Side-chain swaps in a minibinder for an FAD dependent oxidoreductase

The starting design is an 80-residue minibinder that rests three helices against a largely helical patch on an FAD dependent oxidoreductase from Actinomycetes.

Starting binder: MKIKIDKRIYEKSRDFLDGIFFVLYYTNGAYYEVVDDSDPDYVTIEVNNPVALKAMVKELLKLTDDPEFKEFLEEVLSQL

Target: MVVAFDTTGLQQVDGTTWVHPGSGDRIILNVQDSRLGEEAWLENVPAMRRNLATAYAQMGCLIEAEPVVLGGVRGVCQVVKAPIPNAPSGQVFMANIFLAKADRYVMFGCSAAESGTTGVREALLMAQLGVGAEGWFLPHPYAPEVRGALPFHRGDDPAWDARFPDHPLSRVRNWVRWVLGAATVDPAFAALPDFVPGGGAPRGPSGH

Backbone model:
């Protein structure tokens, strides 16, 4: 396994997908024998962030994109929110970690959806901050001109996660913190040639 | 559904009411309208989705430690 982490207590539903039986959160691991698209790469972090914010805008909103290193392999962690497909309300939050080599990459991630009463995090924070709609929404920190399917707002700040430990955004961020501290990378993957910008045909990094 | 809210609570809690319905609009298509504010003791609002409002108010009551917000939420819940 290119990336290995403890799946104790998860229900494996296929070779690349696990489900948490209590929360329904989904863990995925996908290996691609192809070059990761350059807009998701690290030599120009501000440009990467702008490009990712723009790419995710059609389907939702990029909350954050952070450079990471795991097992000596460089990568990026992307946290994204989107409307739940085919649902009348609610959002799904996805944290995806990409580790890239010259001609191969791995994506592993966690998705968590709102369930029950949706919007409680937002409503509580709007009330506590004493802001109306005008003060709630923020220009996207990576691309202030971008308007997407979901707006960026004050409630997306990780400083609030401890107040909402069961909220899906908090859960996926907690998973990232855990997995980056606990996961191991296959030495054979780590020994592959490093990703070099401009080395191939562009592709979208959004996991597509 | 029409509900009556104590006018003193309504007047001081407009930002709370508007914030909650801003979120409810995006999550459930829910909104309210003021249909009568002439009574000295009450404001009457009409709510198109009282089930969504009640569920939100119950969840917020579990989480808030702000006594002014709690008073508002309890008033709204009592009228639902």
């Amino acid at each position: 396994m290119v990336v290995a982490f403890d799946t104790t207590g998860l229900q494996q539903v296929d070779g690349t997908t696990w489900v948490h039986p209590g929360s329904g959160d989904r863990i995925i691991l996908n290996v691609q024998d192809s070059r990761l698209g350059e807009e998701a790469w690290l030599e120009n972090v501000p440009a990467m962030r702008r490009n990712l914010a723009t790419a995710y805008a059609q389907m939702g909103c990029l909350i954050e994109a952070e450079p990471v290193v795991l097992g000596g392999v460089r990568g990026v962690c992307q946290v994204v929110k989107a409307p739940i497909p085919n649902a009348p309300s609610g959002q799904v939050f996805m944290a995806n970690i990409f580790l890239a080599k010259a001609d191969r990459y791995v994506m592993f991630g966690c998705s968590a959806a709102e369930s029950g009463t949706t919007g409680v995090r937002e409503a509580l924070l709007m009330a506590q901050l004493g802001v109306g709609a005008e003060g709630w929404f923020l220009p996207h920190p990576y691309a202030p001109e971008v308007r997407g399917a979901l707006p960026f707002h004050r409630g997306d700040d990780p400083a609030w996660d401890a107040r909402f430990p069961d909220h899906p955004l908090s859960r996926v961020r907690n998973w990232v913190r855990w997995v980056l501290g606990a996961a191991t990378v296959d030495p054979a993957f780590a020994a592959l040639p490093d990703f070099v910008p401009g080395g191939g045909a562009p592709r979208g990094p959004s996991g597509h | 559904m029409k509900i009556k809210i104590d006018k003193r609570i309504y007047e001081k809690s407009r930002d709370f009411l508007d914030g909650i319905f801003f979120v409810l609009y995006y999550t459930n298509g829910a909104y309210y309208e003021v249909v009568d504010d002439s009574d000295p003791d009450y404001v009457t609002i009409e709510v198109n989705n009282p089930v969504a409002l009640k569920a939100m108010v119950k969840e917020l009551l579990k989480l808030t430690d702000d006594p002014e917000f709690k008073e508002f939420l309890e008033e709204v819940l009592s009228q639902l």

From the binder's first helix, F16 lies against target A127, F22 against M126, A133 and F137, and V23 against G119, E122 and A123. From the second, M56 covers target T117, V120 and A123, E59 meets T117 and V120, L60 meets A123 and L124, and L63 reaches L124 and F164. The third helix places F69 on target L124 and A127.

All structures and binding changes here come from computer prediction, with nothing measured at the bench. Each round makes swaps in the template, the best design up to that point. Swaps are always in the binder, and residues numbered above 80 belong to the target.

1. Q: What does N28Y/M56S do? A: Computed binding goes down sharply, and the binder has no reliable placement. N28 has no lasting target contact, whereas M56 spans target T117, V120 and A123. A short, polar serine probably leaves that surface uncovered, though the two swaps are not separated.

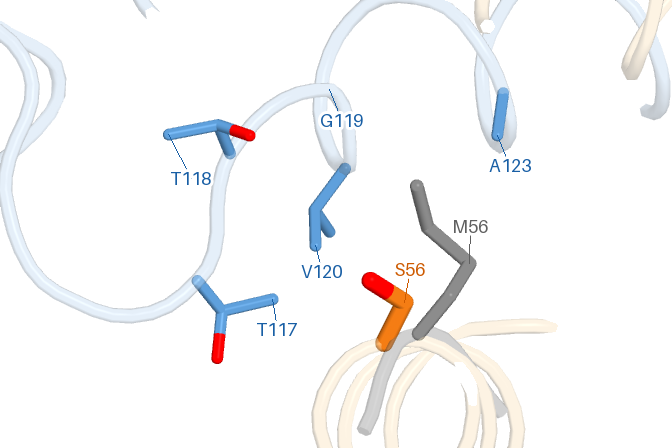
M56S beside target T117, V120 and A123, with the old side chain gray, the new one orange and target residues blue. In every panel, a dashed line is a polar contact in that particular model; the description keeps to bonds found in a majority of the models.

2. Q: How does E59I/L60K fare? A: It comes out far behind in the prediction, with no trustworthy bound arrangement. E59 had leaned on target T117 and V120, and L60 on A123 and L124. Putting lysine's charge against the latter nonpolar pair is a plausible cause, but E59I may contribute.

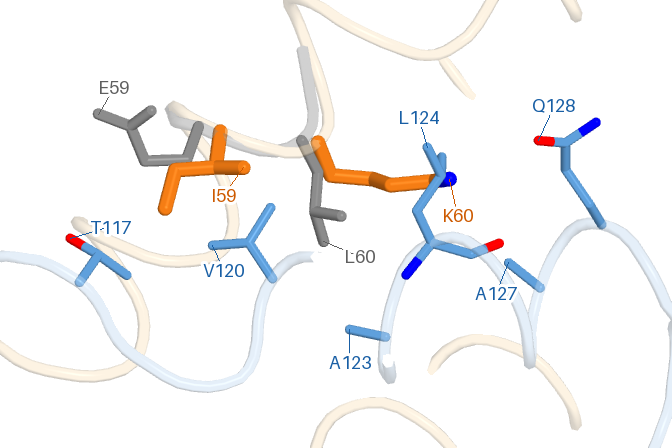
E59I/L60K overlaid on the template's pose, near target T117, V120, A123 and L124.

3. Q: What follows from Y26A? A: It is predicted to strengthen binding and becomes the template. Neither tyrosine nor alanine at this first-helix position holds a steady target contact. Elsewhere, binder D66 gains contact with target Q128, while binder L63 loses target L124. Removing the bulky ring may let the binder settle differently, so the benefit seems indirect.

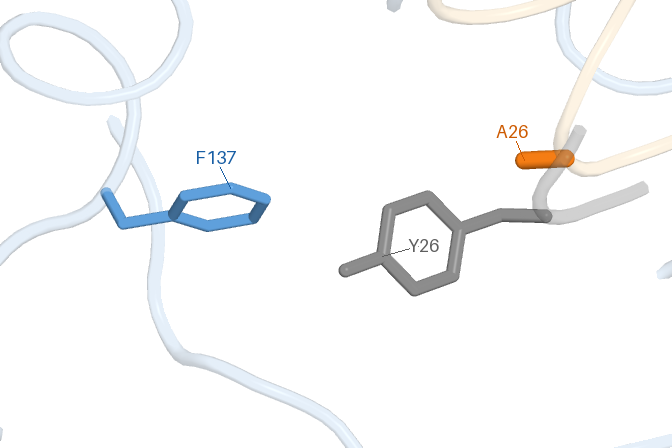
Y26A with target F137.

4. Q: What is the effect of V23R? A: Computed binding drops steeply, and the placement becomes uncertain. Valine fits against target G119, E122 and A123, where the small glycine and alanine allow a close approach. Arginine is probably too long and polar for that spot, even with acidic E122 nearby.

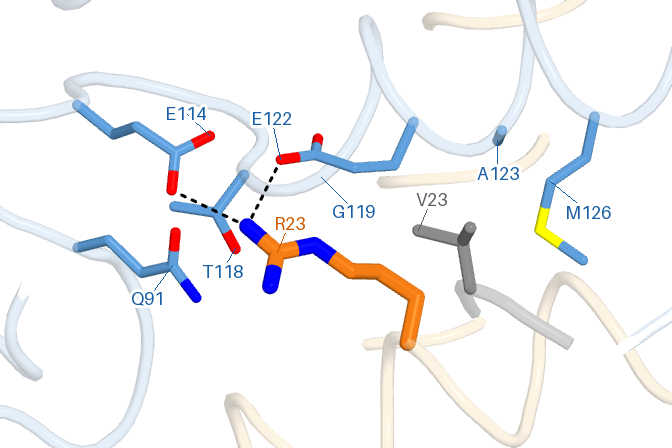
V23R among target G119, E122, A123 and M126.

5. Q: How does F16A/M56S compare with the template? A: It is predicted to weaken binding greatly, and no convincing complex emerges. Both swaps shorten interface side chains, F16 over target A127 and M56 over T117, V120 and A123. This second setback involving M56S casts suspicion on it without isolating it.

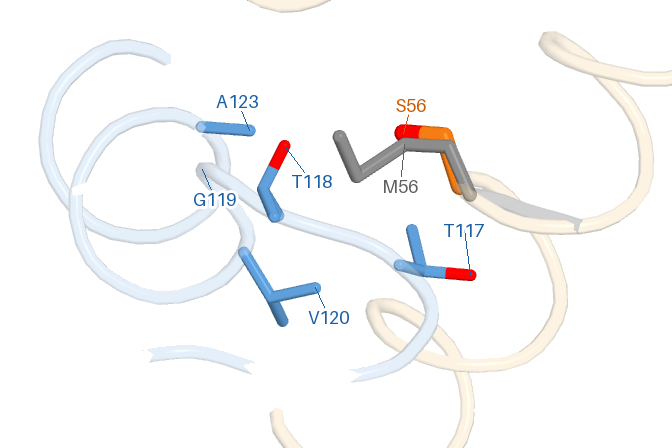
M56S overlaid on the template's pose, near target T117, V120 and A123.

6. Q: What happens with V23L/T27I/F69E? A: The variant falls far behind in the prediction and cannot be placed with confidence. In the template, V23 meets target G119, E122 and A123, T27 meets S89, and F69 meets L124, A127 and Q128. Glutamate may suit the ring's mostly nonpolar surroundings poorly, and leucine may crowd valine's spot, but no single swap can be blamed.

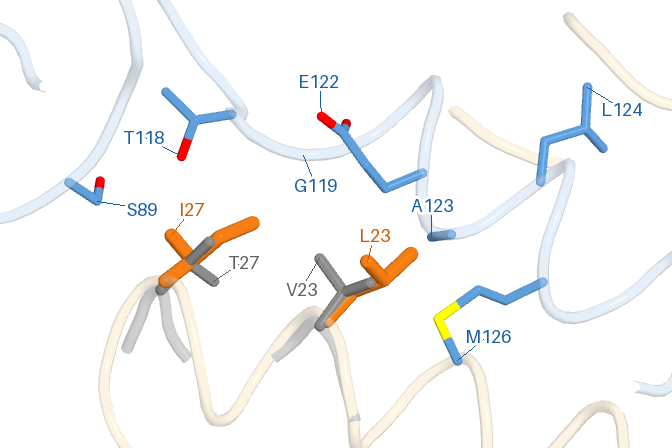
V23L/T27I overlaid on the template's pose, near target S89, G119, E122 and A123.

7. Q: What does R8E/G19A/N28K do? A: Computed binding goes up, and all three swaps join Y26A in the template. G19 only grazes target M126, whereas A19 rests on both M126 and A127. Positions 8 and 28 hold no steady target contact before or after. Alanine's methyl group plausibly fills a small gap and steadies the helix, although the gain belongs to the three swaps together.

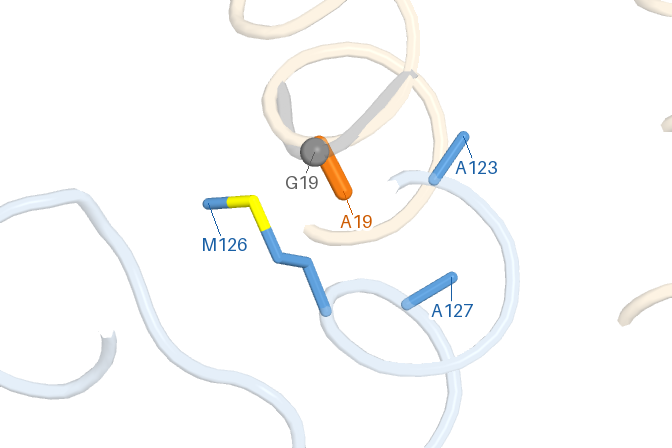
G19A beside target A123, M126 and A127.

8. Q: How does S13Q fare? A: It is predicted to weaken binding severely, leaving no dependable pose. S13 lies in the first helix and has no persistent contact with the target, so the contacts do not explain the loss.

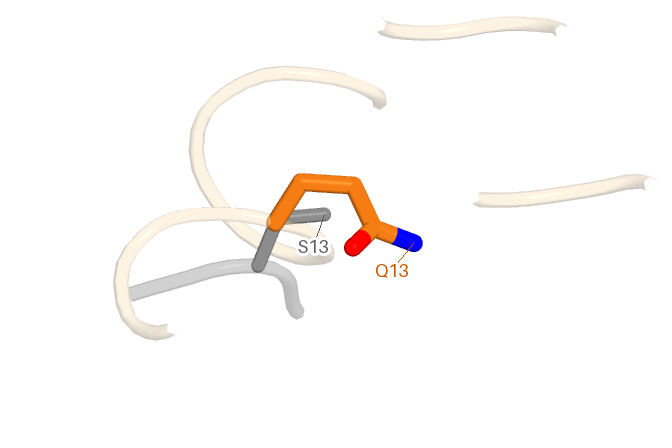
S13Q, with no target residue near enough to draw.

9. Q: What about S13Q/S38E? A: This pair comes out far behind in the prediction, again without a reliable placement. S38 sits in a binder loop and, like S13, has no regular target partner. Glutamate there does not rescue S13Q, and the contacts offer no reason for the result.

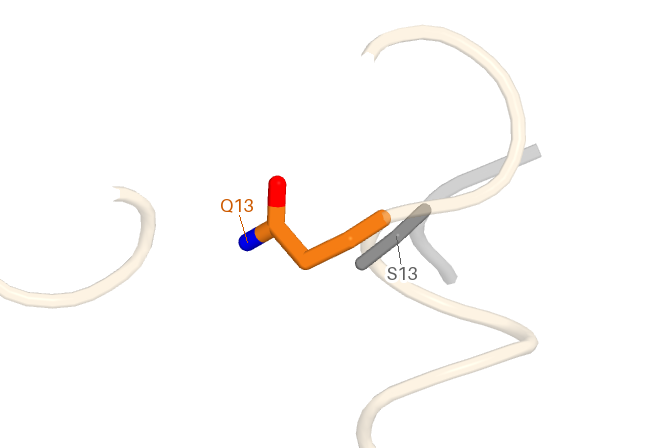
S13Q, shown without any nearby target residue.

10. Q: What is the effect of L60D? A: Computed binding goes down heavily, and the bound arrangement is unresolved. Leucine covers target A123 and L124, whose side chains cannot compensate for a buried charge. This lone swap suggests that position 60 needs a hydrophobic side chain, in keeping with the lysine variant of round 2.

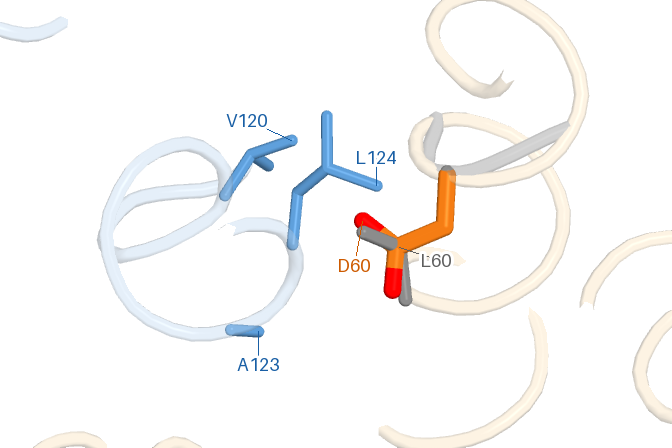
L60D overlaid on the template's pose, near target V120, A123 and L124.

11. Q: What follows from F16D/F22D/E59F? A: It is predicted to weaken binding greatly, with no credible pose. Aspartates replace one ring on target A127 and another on M126, A133 and F137, while a new ring replaces the glutamate by T117 and V120. Charge on those nonpolar surfaces is a likely cost, but the three effects cannot be untangled.

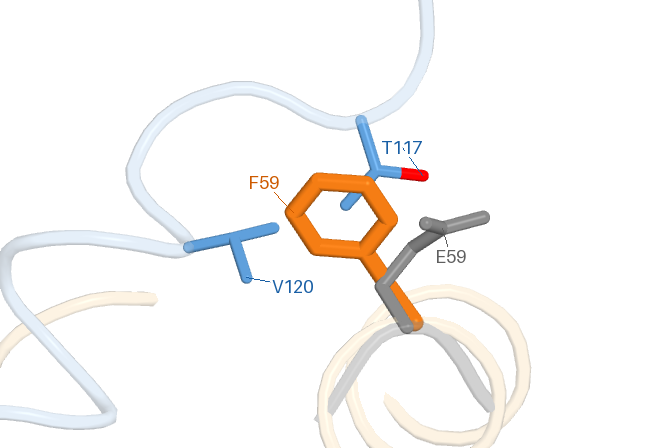
E59F overlaid on the template's pose, near target T117 and V120.

12. Q: How does F69Y compare with the template? A: It lands far behind in the prediction, and its position on the target is uncertain. F69 lies against target L124 and A127, and tyrosine adds only a hydroxyl. That group may lack room or a hydrogen-bond partner, either at the interface or within the binder.

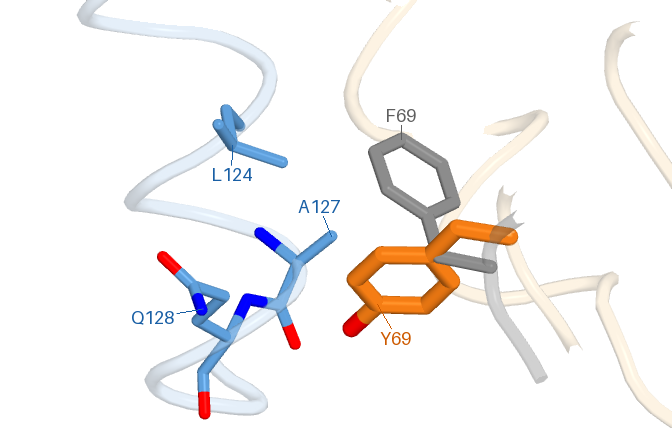
F69Y beside target L124, A127 and Q128.

13. Q: What happens with S13Q/E75I? A: Computed binding falls sharply. Neither position 13 nor position 75, in the third helix, steadily touches the target before or after. However, binder D65 loses a salt bridge to target R163, which hints at an indirect shift. S13Q already does badly alone on this template, so the role of E75I is unclear.

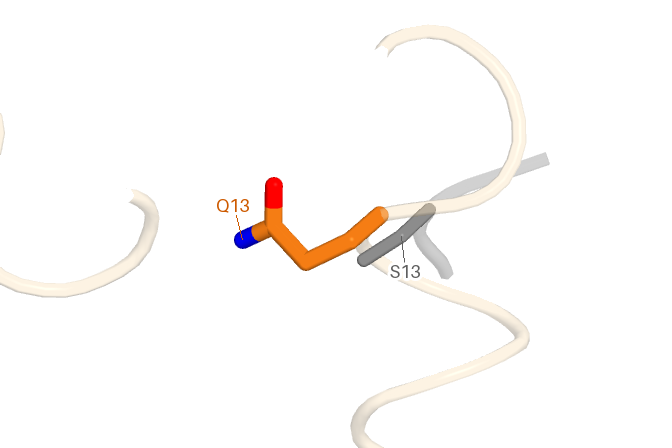
S13Q, with no target residue within drawing distance.

14. Q: What does F16Q/S38E do? A: Computed binding stays about level, and the template is kept. Glutamine rests on target A127 as phenylalanine did, and position 38 still has no steady contact. Position 16 apparently does not require an aromatic ring.

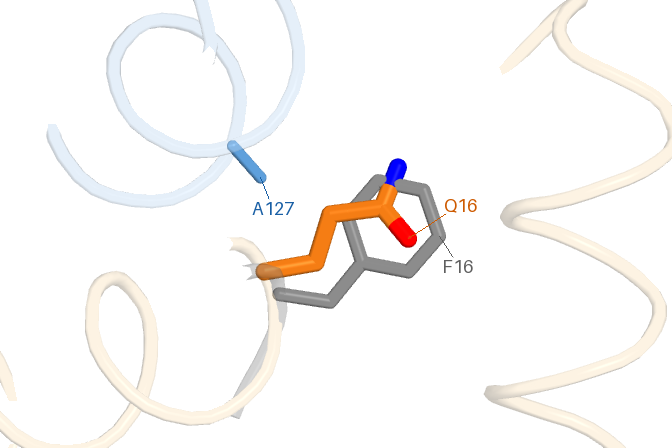
F16Q beside target A127.

15. Q: How does S13Q/F16Q fare? A: It comes out ahead in the prediction, and both swaps enter the template. Q16 keeps the contact with target A127 and adds a hydrogen bond to its backbone, while binder L63 regains target L124. Q13 has no steady target contact. S13Q did badly whenever F16 was present, and F16Q with S38E changed little, so the gain seems to depend on the pairing. The two positions are about a helical turn apart, and Q13 may crowd a phenylalanine yet help orient a glutamine.

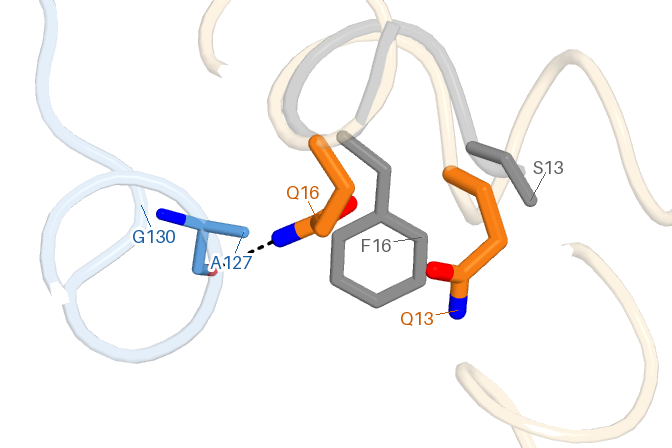
S13Q/F16Q with target A127 and G130.

16. Q: What is the effect of Q16E/F22D/V47I? A: It is predicted to weaken binding by a wide margin. E16 still touches target A127 but loses the backbone hydrogen bond, consistent with glutamate lacking glutamine's amide donor. D22 merely brushes M126, where phenylalanine covered M126, A133 and F137. Position 47, in a binder strand, has no lasting target contact either way. Both interface losses probably matter, in unknown proportions.

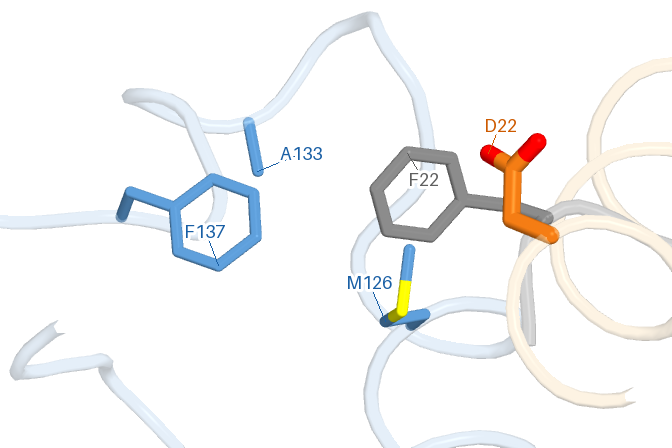
F22D beside target M126, A133 and F137.

17. Q: What follows from F69L? A: Computed binding goes down steeply. Phenylalanine sits against target L124 and A127, whereas leucine only skims those residues and Q128. Hydrophobicity alone seems insufficient here. Together with F69Y, this suggests a need for phenylalanine's particular reach and shape.

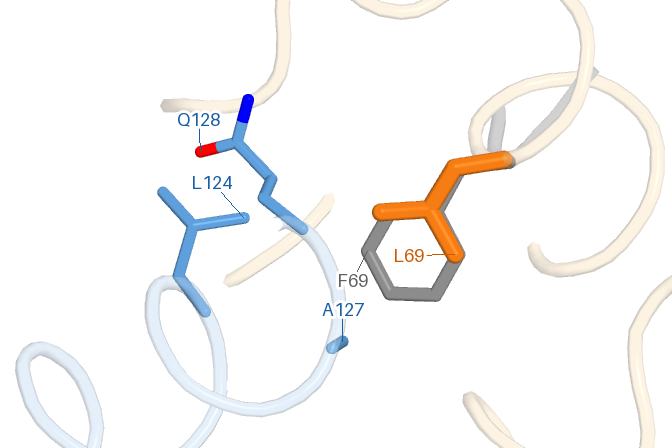
F69L beside target L124, A127 and Q128.

The best design is the one from round 15, which carries R8E/S13Q/F16Q/G19A/Y26A/N28K. It comes out far ahead of the start in the prediction, with a confidently modelled interface.

Final binder: MKIKIDKEIYEKQRDQLDAIFFVLYATKGAYYEVVDDSDPDYVTIEVNNPVALKAMVKELLKLTDDPEFKEFLEEVLSQL

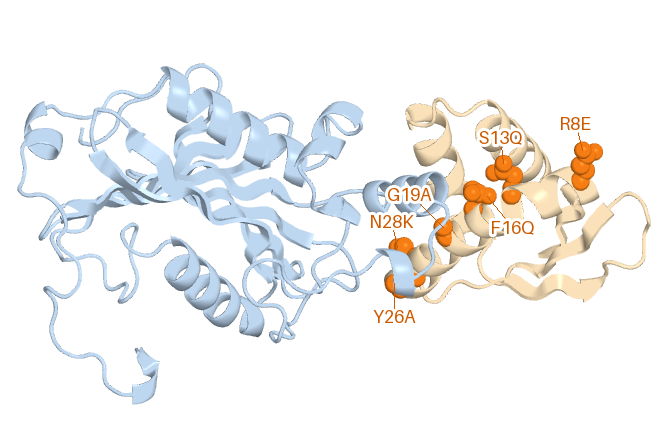
The final complex, with the target pale blue, the binder pale orange and side chains that differ from the start as orange spheres.

Against this target, the predictions favor a close, mostly nonpolar fit along its helix from V120 to A127. On the binder's first helix, that means small side chains at A19 and V23, an aromatic F22 for target M126, A133 and F137, and a neutral amide at Q16, paired with Q13, to bond to the backbone of target A127. Alanine is preferred to tyrosine at binder position 26. On the other helices, single swaps support keeping hydrophobic L60 and phenylalanine at 69. The case for binder T27, M56 and E59 rests on contacts and combined swaps, and that for L63 on contacts alone.

The predictions disfavor charge at binder positions 23 and 60, and probably at 22, as well as tyrosine or leucine at 69 and Q13 alongside F16. Shortening M56 to serine also looks costly, though it is never tested alone.